Nanobody mutations at the surface of a DUF2190 family protein

The nanobody covers a surface of its target, a DUF2190 family protein, that is made largely of loops and offers two lysines, several small polar residues and a hydrophobic patch. Every binding verdict here is computed from a predicted structure, and nothing is measured.

Target sequence: MRLSDGKKIVATVPTGGFKKDVPCLLGALLVVPNFTAAAGDTAVCYTQGHFDGPIKTGDSVSFESEAAYFKNGEFTKTKPTASGDLSQPVGVFIDSGVLLTGGVLTEFVT

Starting nanobody: EVQLVESGGGVVQPGRSLRLSCAASGFTFSKSTMHWVRQAPGKGLEWIGNIDDDGDAVYNPSLKSLVTISRDDSTNTLYLQMNSLRAEDTAIYYCARGRGGYYYGYDFDGFESWGKGTLVTVSS

In CDR2, Asp53, Asp54 and Asp56 face target Lys56 and Lys71. CDR1 meets target Thr81 and Ser83, while CDR3 reaches target Val22 and Phe70. Residues belong to the nanobody unless marked as the target's. Each mutant is made from, and compared with, the working design, meaning the best sequence so far.

(1) N50S with G101A is strongly disfavored by the calculation. In the working design, Asn50 hydrogen-bonds to target Asn72 and Gly101 grazes target Asp85. Serine may be too short for that bond, or alanine may crowd the loop, but the mutant has no reliable pose to inspect.

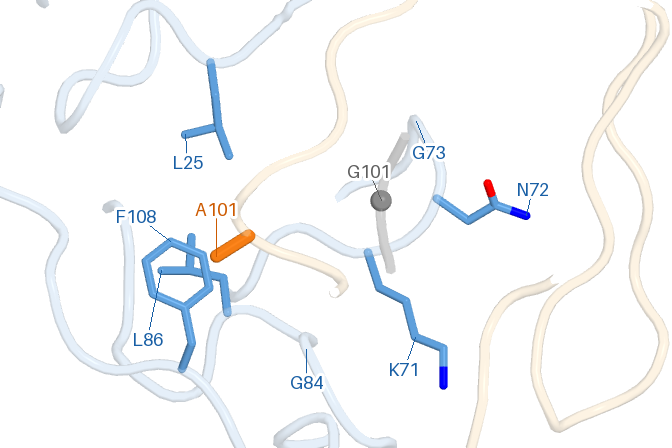
G101A laid onto the working design's pose, with the old side chain gray, the new one orange and target residues, including Asn72 and Gly84, blue. These views use one predicted model apiece and draw its polar contacts as dashes; the discussion ignores those that don't recur across predictions.

(2) D53E, D54I and Y104L together underperform badly in silico. Isoleucine cannot keep the salt bridges from Asp54 to target Lys56 and Lys71, a plausible cost. The other mutations alter residues contacting target Lys71, Ala82 and Val22, and the new contacts are uncertain.

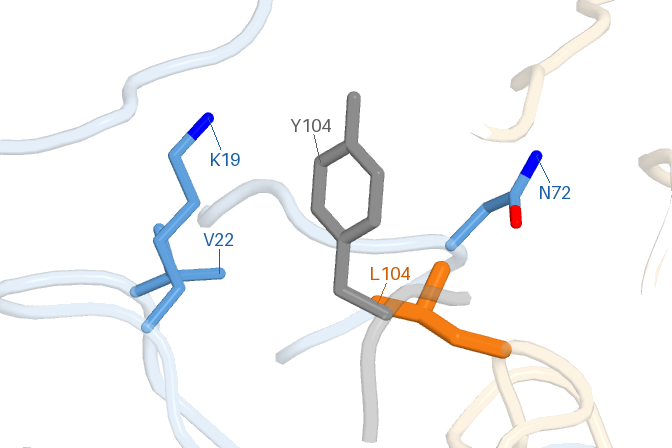
Y104L overlaid on the working design's pose, near target Lys19, Val22 and Asn72.

(3) K31D with S32Y is predicted to destabilize the complex greatly. Lys31 hydrogen-bonds to target Thr81 and, backbone to backbone, to target Ser83, whereas Ser32 has no lasting partner. The charge reversal may disturb these bonds, although the mutant cannot be placed confidently.

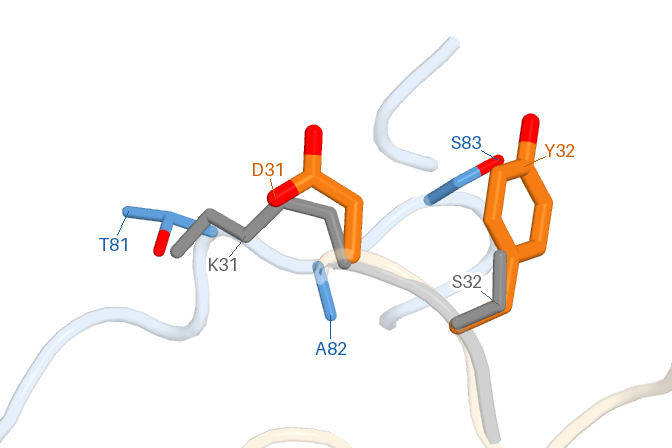
K31D and S32Y on the working design's pose, beside target Thr81, Ala82 and Ser83.

(4) The calculation heavily disfavors V58N with G100H, and yields no dependable pose. Val58 rests against target Asn72, and Gly100 skims that residue and target Ser83 to Asp85. Histidine may not fit where glycine lies so close.

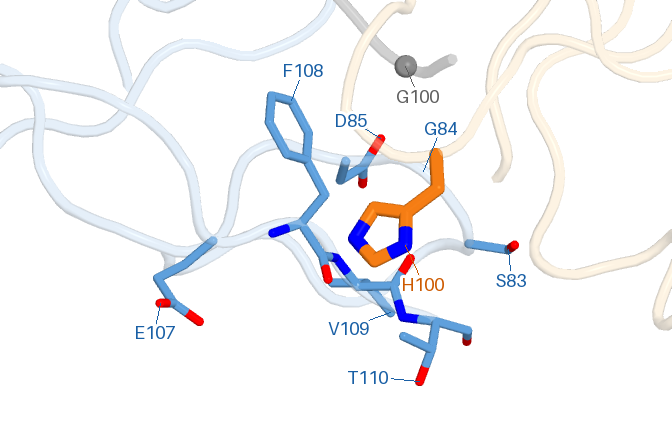
G100H on the working design's pose, near target Ser83, Asp85 and Phe108.

(5) S32R, D53H and Y103A underperform by a wide margin in silico. Alanine removes a ring lying against target Val22, Pro23, Phe70, Asn72 and Gly73, while histidine gives up a salt bridge to target Lys71. Either loss could explain why no clear binding mode emerges.

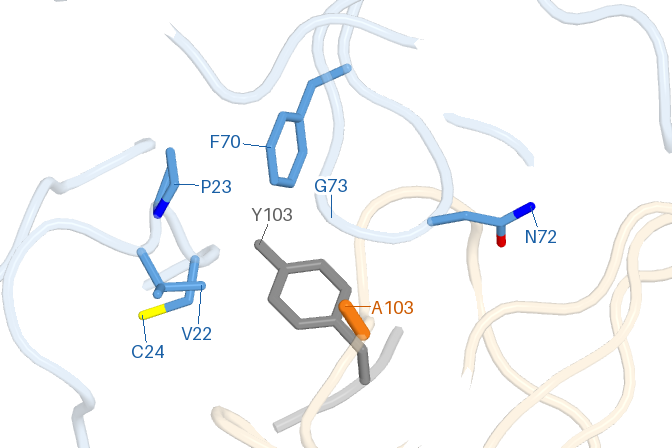
Y103A with target Val22, Pro23, Phe70 and Asn72.

(6) G101D with Y104R is sharply disfavored by the calculation. Aspartate brings negative charge to a position near target Asp85, and arginine replaces a tyrosine touching target Val22. Both charges seem ill suited, though the mutant's placement is unresolved.

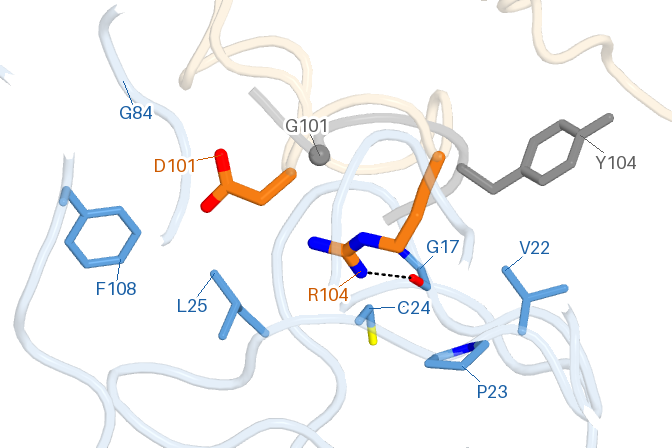
Y104R and G101D with target Val22, Leu25 and Gly84.

(7) The mutant carrying D56E, Y104F and Y106K underperforms in silico. Asp56 pairs with target Lys56, Tyr104 touches target Val22, and Tyr106 brushes target Thr15. The first two mutations are conservative, and without a trustworthy pose the contacts do not explain the decline.

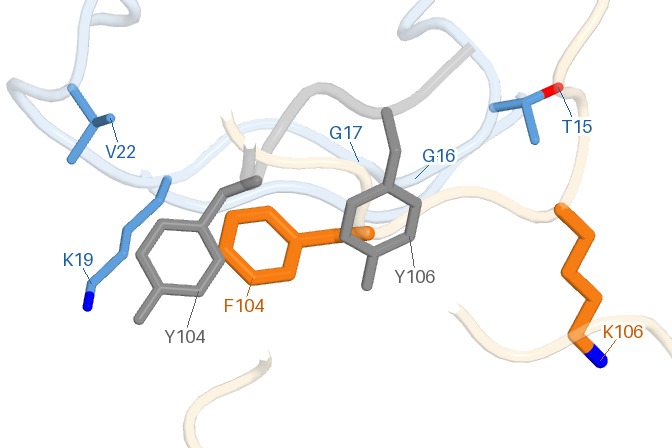
Y104F and Y106K on the working design's pose, near target Thr15 and Val22.

(8) D52E with R97H is predicted to destabilize the complex severely. Asp52 fits against target Lys71 and Asn72, while Arg97 only just reaches target Ser83. A longer acid may fit poorly, or histidine may reshape the base of CDR3; no firm pose distinguishes these possibilities.

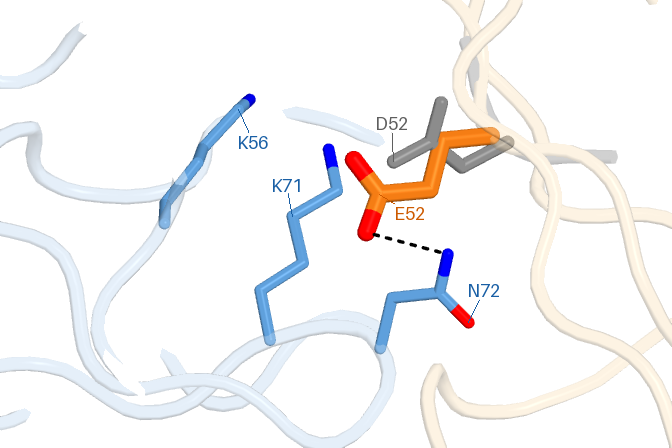
D52E with target Lys56, Lys71 and Asn72.

(9) K31S, D54Q and G105A are disfavored by the calculation, which leaves the new contacts undefined. Neutral glutamine cannot form salt bridges with target Lys56 and Lys71, and serine may miss target Thr81. Gly105 has only glancing contact with target Thr15 and Gly17.

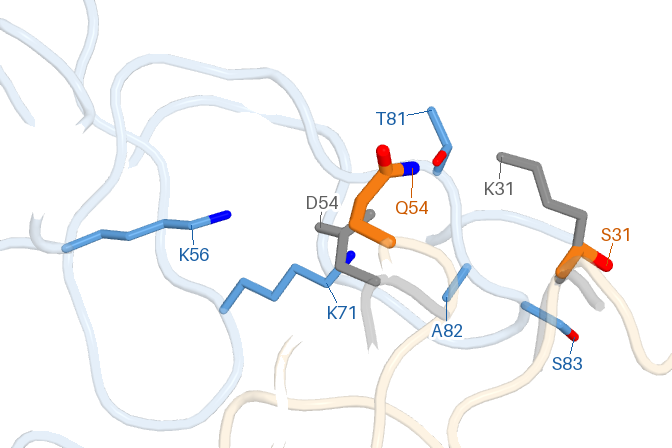
K31S and D54Q with target Lys56, Lys71, Thr81 and Ser83.

(10) In silico, K31D with G100S greatly underperforms the working design. Both positions border target Ser83, so reversing a charge and adding even a small side chain may upset the approach to that loop. No convincing pose is found.

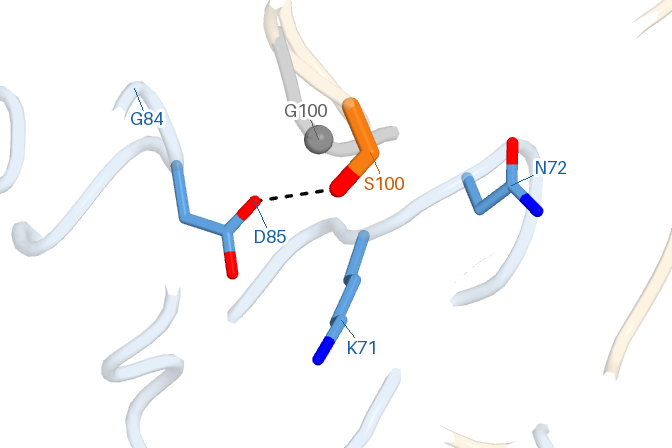
G100S with target Lys71, Asn72, Gly84 and Asp85.

(11) D53E with G100N is strongly disfavored by the calculation. Asp53 bridges to target Lys71 but also sits near the like charge of target Asp85. Glutamate might worsen that repulsion and asparagine might crowd the same loop, but the geometry is uncertain.

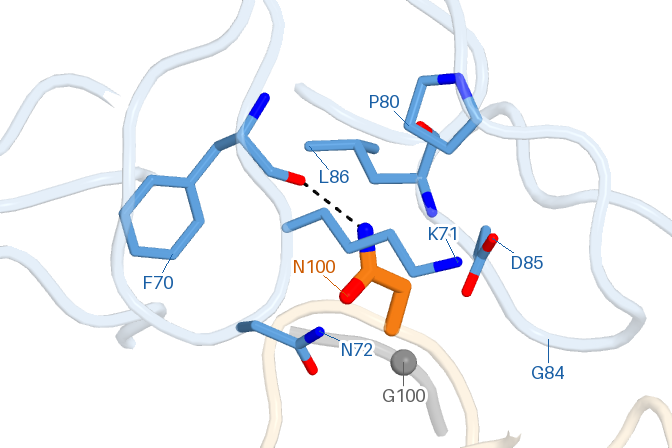
G100N with target Lys71, Asn72, Gly84 and Asp85.

(12) K31D, S32Y and E112D are predicted to destabilize the complex substantially. Glu112 has no persistent target contact, and shortening it does not rescue the CDR1 pair from mutant 3. The pose is again unreliable, and the starting sequence remains the working design.

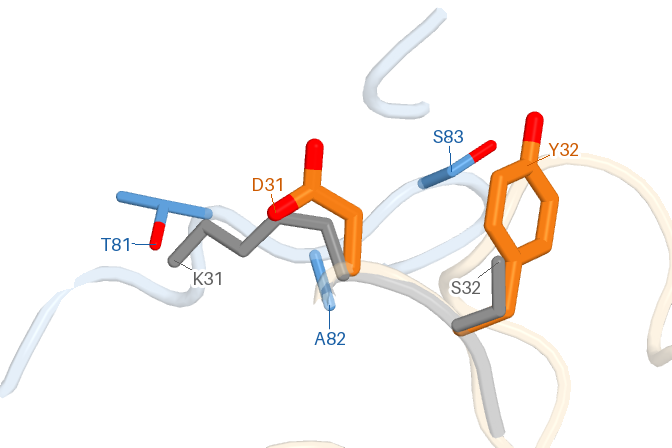
K31D and S32Y overlaid on the working design's pose, near target Thr81 to Ser83.

(13) T33Y, Y103W and Y106E are favored by the calculation, and all three enter the working design. Where Thr33 grazes target Asp85, Tyr33 hydrogen-bonds to it and lies against target Asn72, Ala82 and Asp85. The pose shifts: Trp103 sits on target Thr15 and Gly16, away from the patch Tyr103 occupies, and Glu106 has no steady partner. Asp53 gains hydrogen bonds to target Thr81 and Ala82, and Gly101 gains one to target Asn72. Asp52 and Asp56 lose contacts with target Asn72, and Phe108 leaves target Thr15. The longer reach of Tyr33 plausibly helps, but its effect is not isolated.

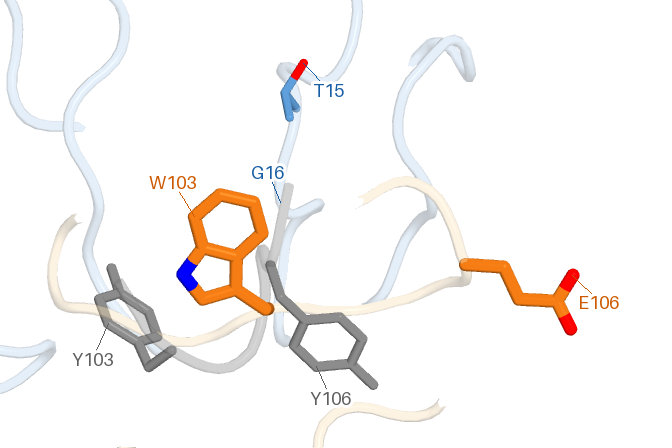
Y103W and Y106E near target Thr15 and Gly16, with the previous nanobody laid onto the new pose.

(14) K31D with F111L underperforms the new working design by a large margin in silico. Asp31 loses the backbone hydrogen bond to target Ser83, and Asp53 loses its bond to the backbone of target Ala82. Position 111 has no stable target contact either way, which suggests, without proving, that K31D is responsible.

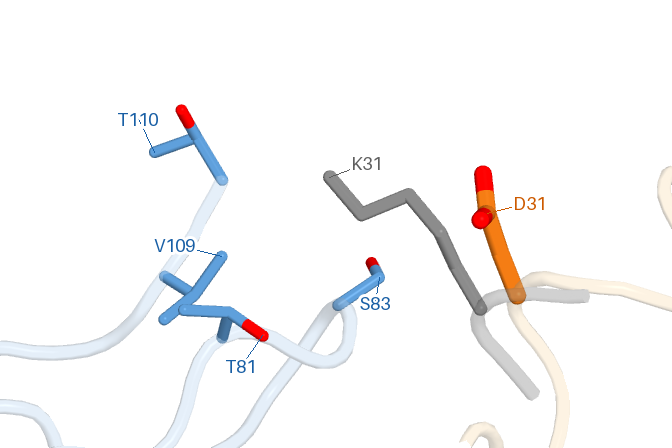
K31D with target Thr81, Ser83, Val109 and Thr110.

(15) K31D, E106G and D107Y are predicted to destabilize the complex. The backbone bond to target Ser83 disappears again, as does the packing of Tyr33 against target Ala82 and Val58 against target Asn72. Position 106 stays free, and position 107 still touches target Ala39, so Asp31 is again the likelier cause.

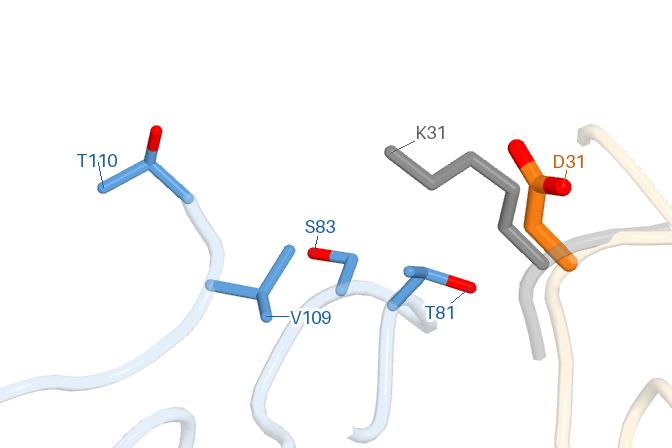
K31D beside target Thr81, Ser83, Val109 and Thr110.

(16) The calculation disfavors N50R, Y104R and D107N. In a shifted pose, Arg50 keeps a hydrogen bond to target Asn72. Arg104 exchanges contacts with target Gly16 and Thr36 to Ala38 for target Gly17 and Cys24, and Asn107 leaves target Ala39. Lys31 and Asp52 gain hydrogen bonds, but these apparently do not offset losses that include the Asp56 salt bridge to target Lys56 and the Asp53 bonds to target Thr81 and Ala82.

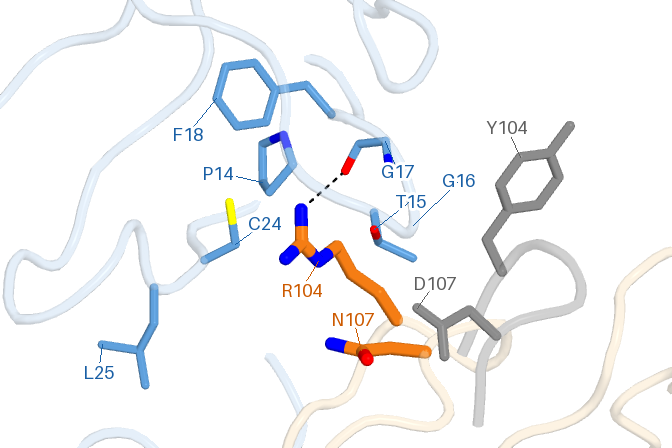
Y104R and D107N near target Thr15, Gly17 and Cys24, with the working design laid onto the mutant's pose.

(17) S32Y with W103Y outperforms the working design in silico and replaces it. Tyr32 lies against target Ser83, where Ser32 makes no steady contact. As the pose shifts, the restored Tyr103 returns to target Phe70, Asn72 and Gly73. Arg99 now contacts and hydrogen-bonds to target Ser83, and Asp56 regains its backbone bond to target Asn72, while Gly101 and Tyr104 lose backbone bonds to target Asn72 and Gly16, respectively. Either mutation could supply the gain. Tyr32 is evidently acceptable here; the disfavored mutants 3 and 12 pair it with Asp31 and lack Tyr33.

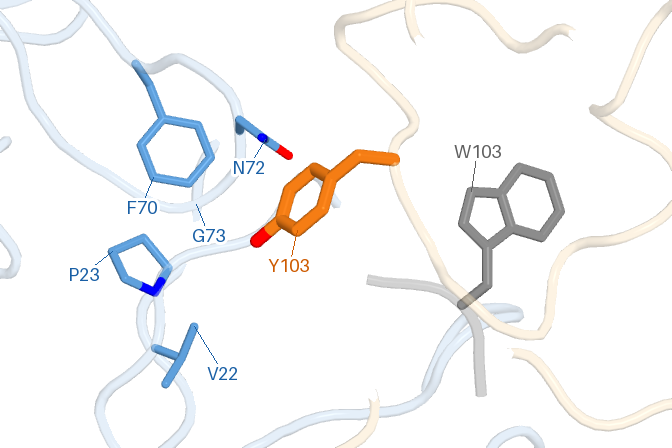
W103Y near target Phe70, Asn72 and Gly73, with the previous nanobody laid onto the new pose.

(18) Y33V with G100R is heavily disfavored by the calculation and gives no credible pose. Valine lacks the reach and hydroxyl that Tyr33 presents to target Asp85. Arginine may also obstruct the close approach that lets Gly100 bond backbone to backbone with target Ser83.

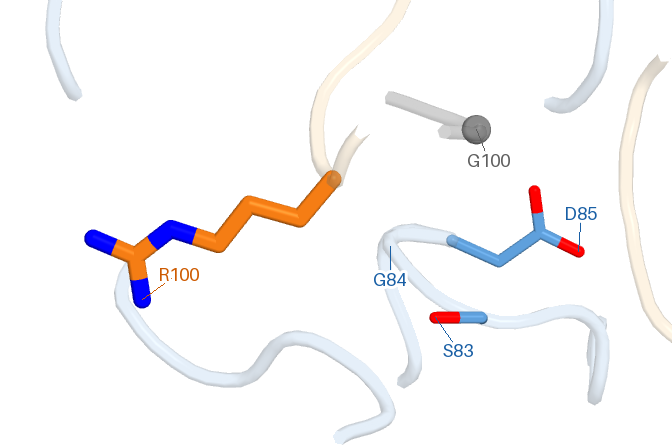
G100R on the working design's pose, beside target Ser83, Gly84 and Asp85.

(19) Y32S with Y33T is predicted to destabilize the complex greatly. Ser32 loses target Ser83, and Thr33 merely brushes target Asp85. Arg99 and Gly100 also lose their hydrogen bonds to target Ser83, and a regained salt bridge from Asp54 to target Lys71 does not compensate. The tyrosines therefore matter as a pair, perhaps partly by holding CDR3 against this loop, although their separate shares are unknown.

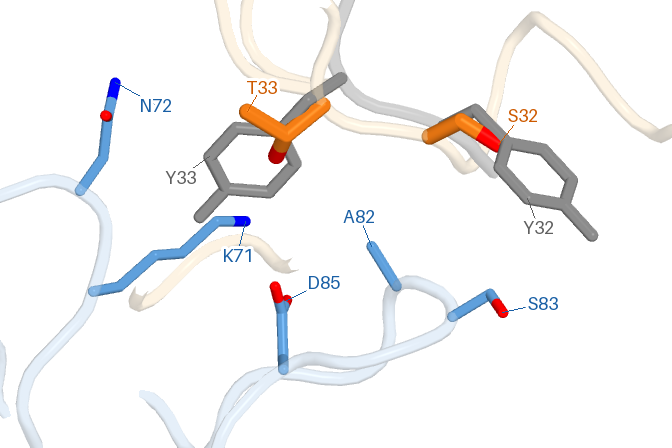
Y33T and Y32S with target Asn72, Ala82, Ser83 and Asp85.

The best design overall is mutant 17, which differs from the start by S32Y, T33Y and Y106E. It far outperforms the start in silico, and its interface is predicted with moderate confidence.

Final nanobody: EVQLVESGGGVVQPGRSLRLSCAASGFTFSKYYMHWVRQAPGKGLEWIGNIDDDGDAVYNPSLKSLVTISRDDSTNTLYLQMNSLRAEDTAIYYCARGRGGYYYGEDFDGFESWGKGTLVTVSS

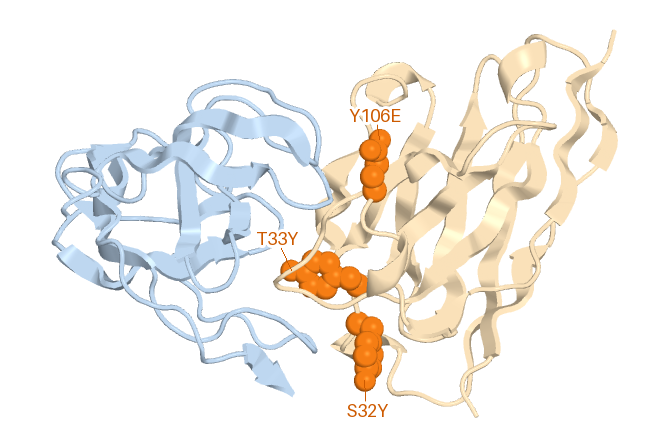
The final complex, with the target pale blue, the nanobody pale orange and the side chains changed by S32Y, T33Y and Y106E as orange spheres.

The predictions favor a binder that holds the target loop from Ala82 to Asp85 with both CDR1 and CDR3. Tyrosines at 32 and 33 supply packing, and Tyr33 adds a hydrogen bond to target Asp85. Arg99 engages target Ser83, while Lys31, Gly100 and Gly101 bond to the loop through their backbones. In CDR2, the favored arrangement keeps short acids at 52, 53, 54 and 56 toward target Lys56 and Lys71, with Asn50 and Val58 at target Asn72. Position 103 suits an aromatic ring, with tyrosine against target Phe70 in the best model. Glu106 is carried along without evidence of a benefit of its own.

The predictions argue against aspartate at 31, side chains at 100 or 101, loss or lengthening of the CDR2 acids, and small residues in place of the tyrosines at 32, 33 and 103. Each of these cautions is inferred from mutants bearing more than one mutation.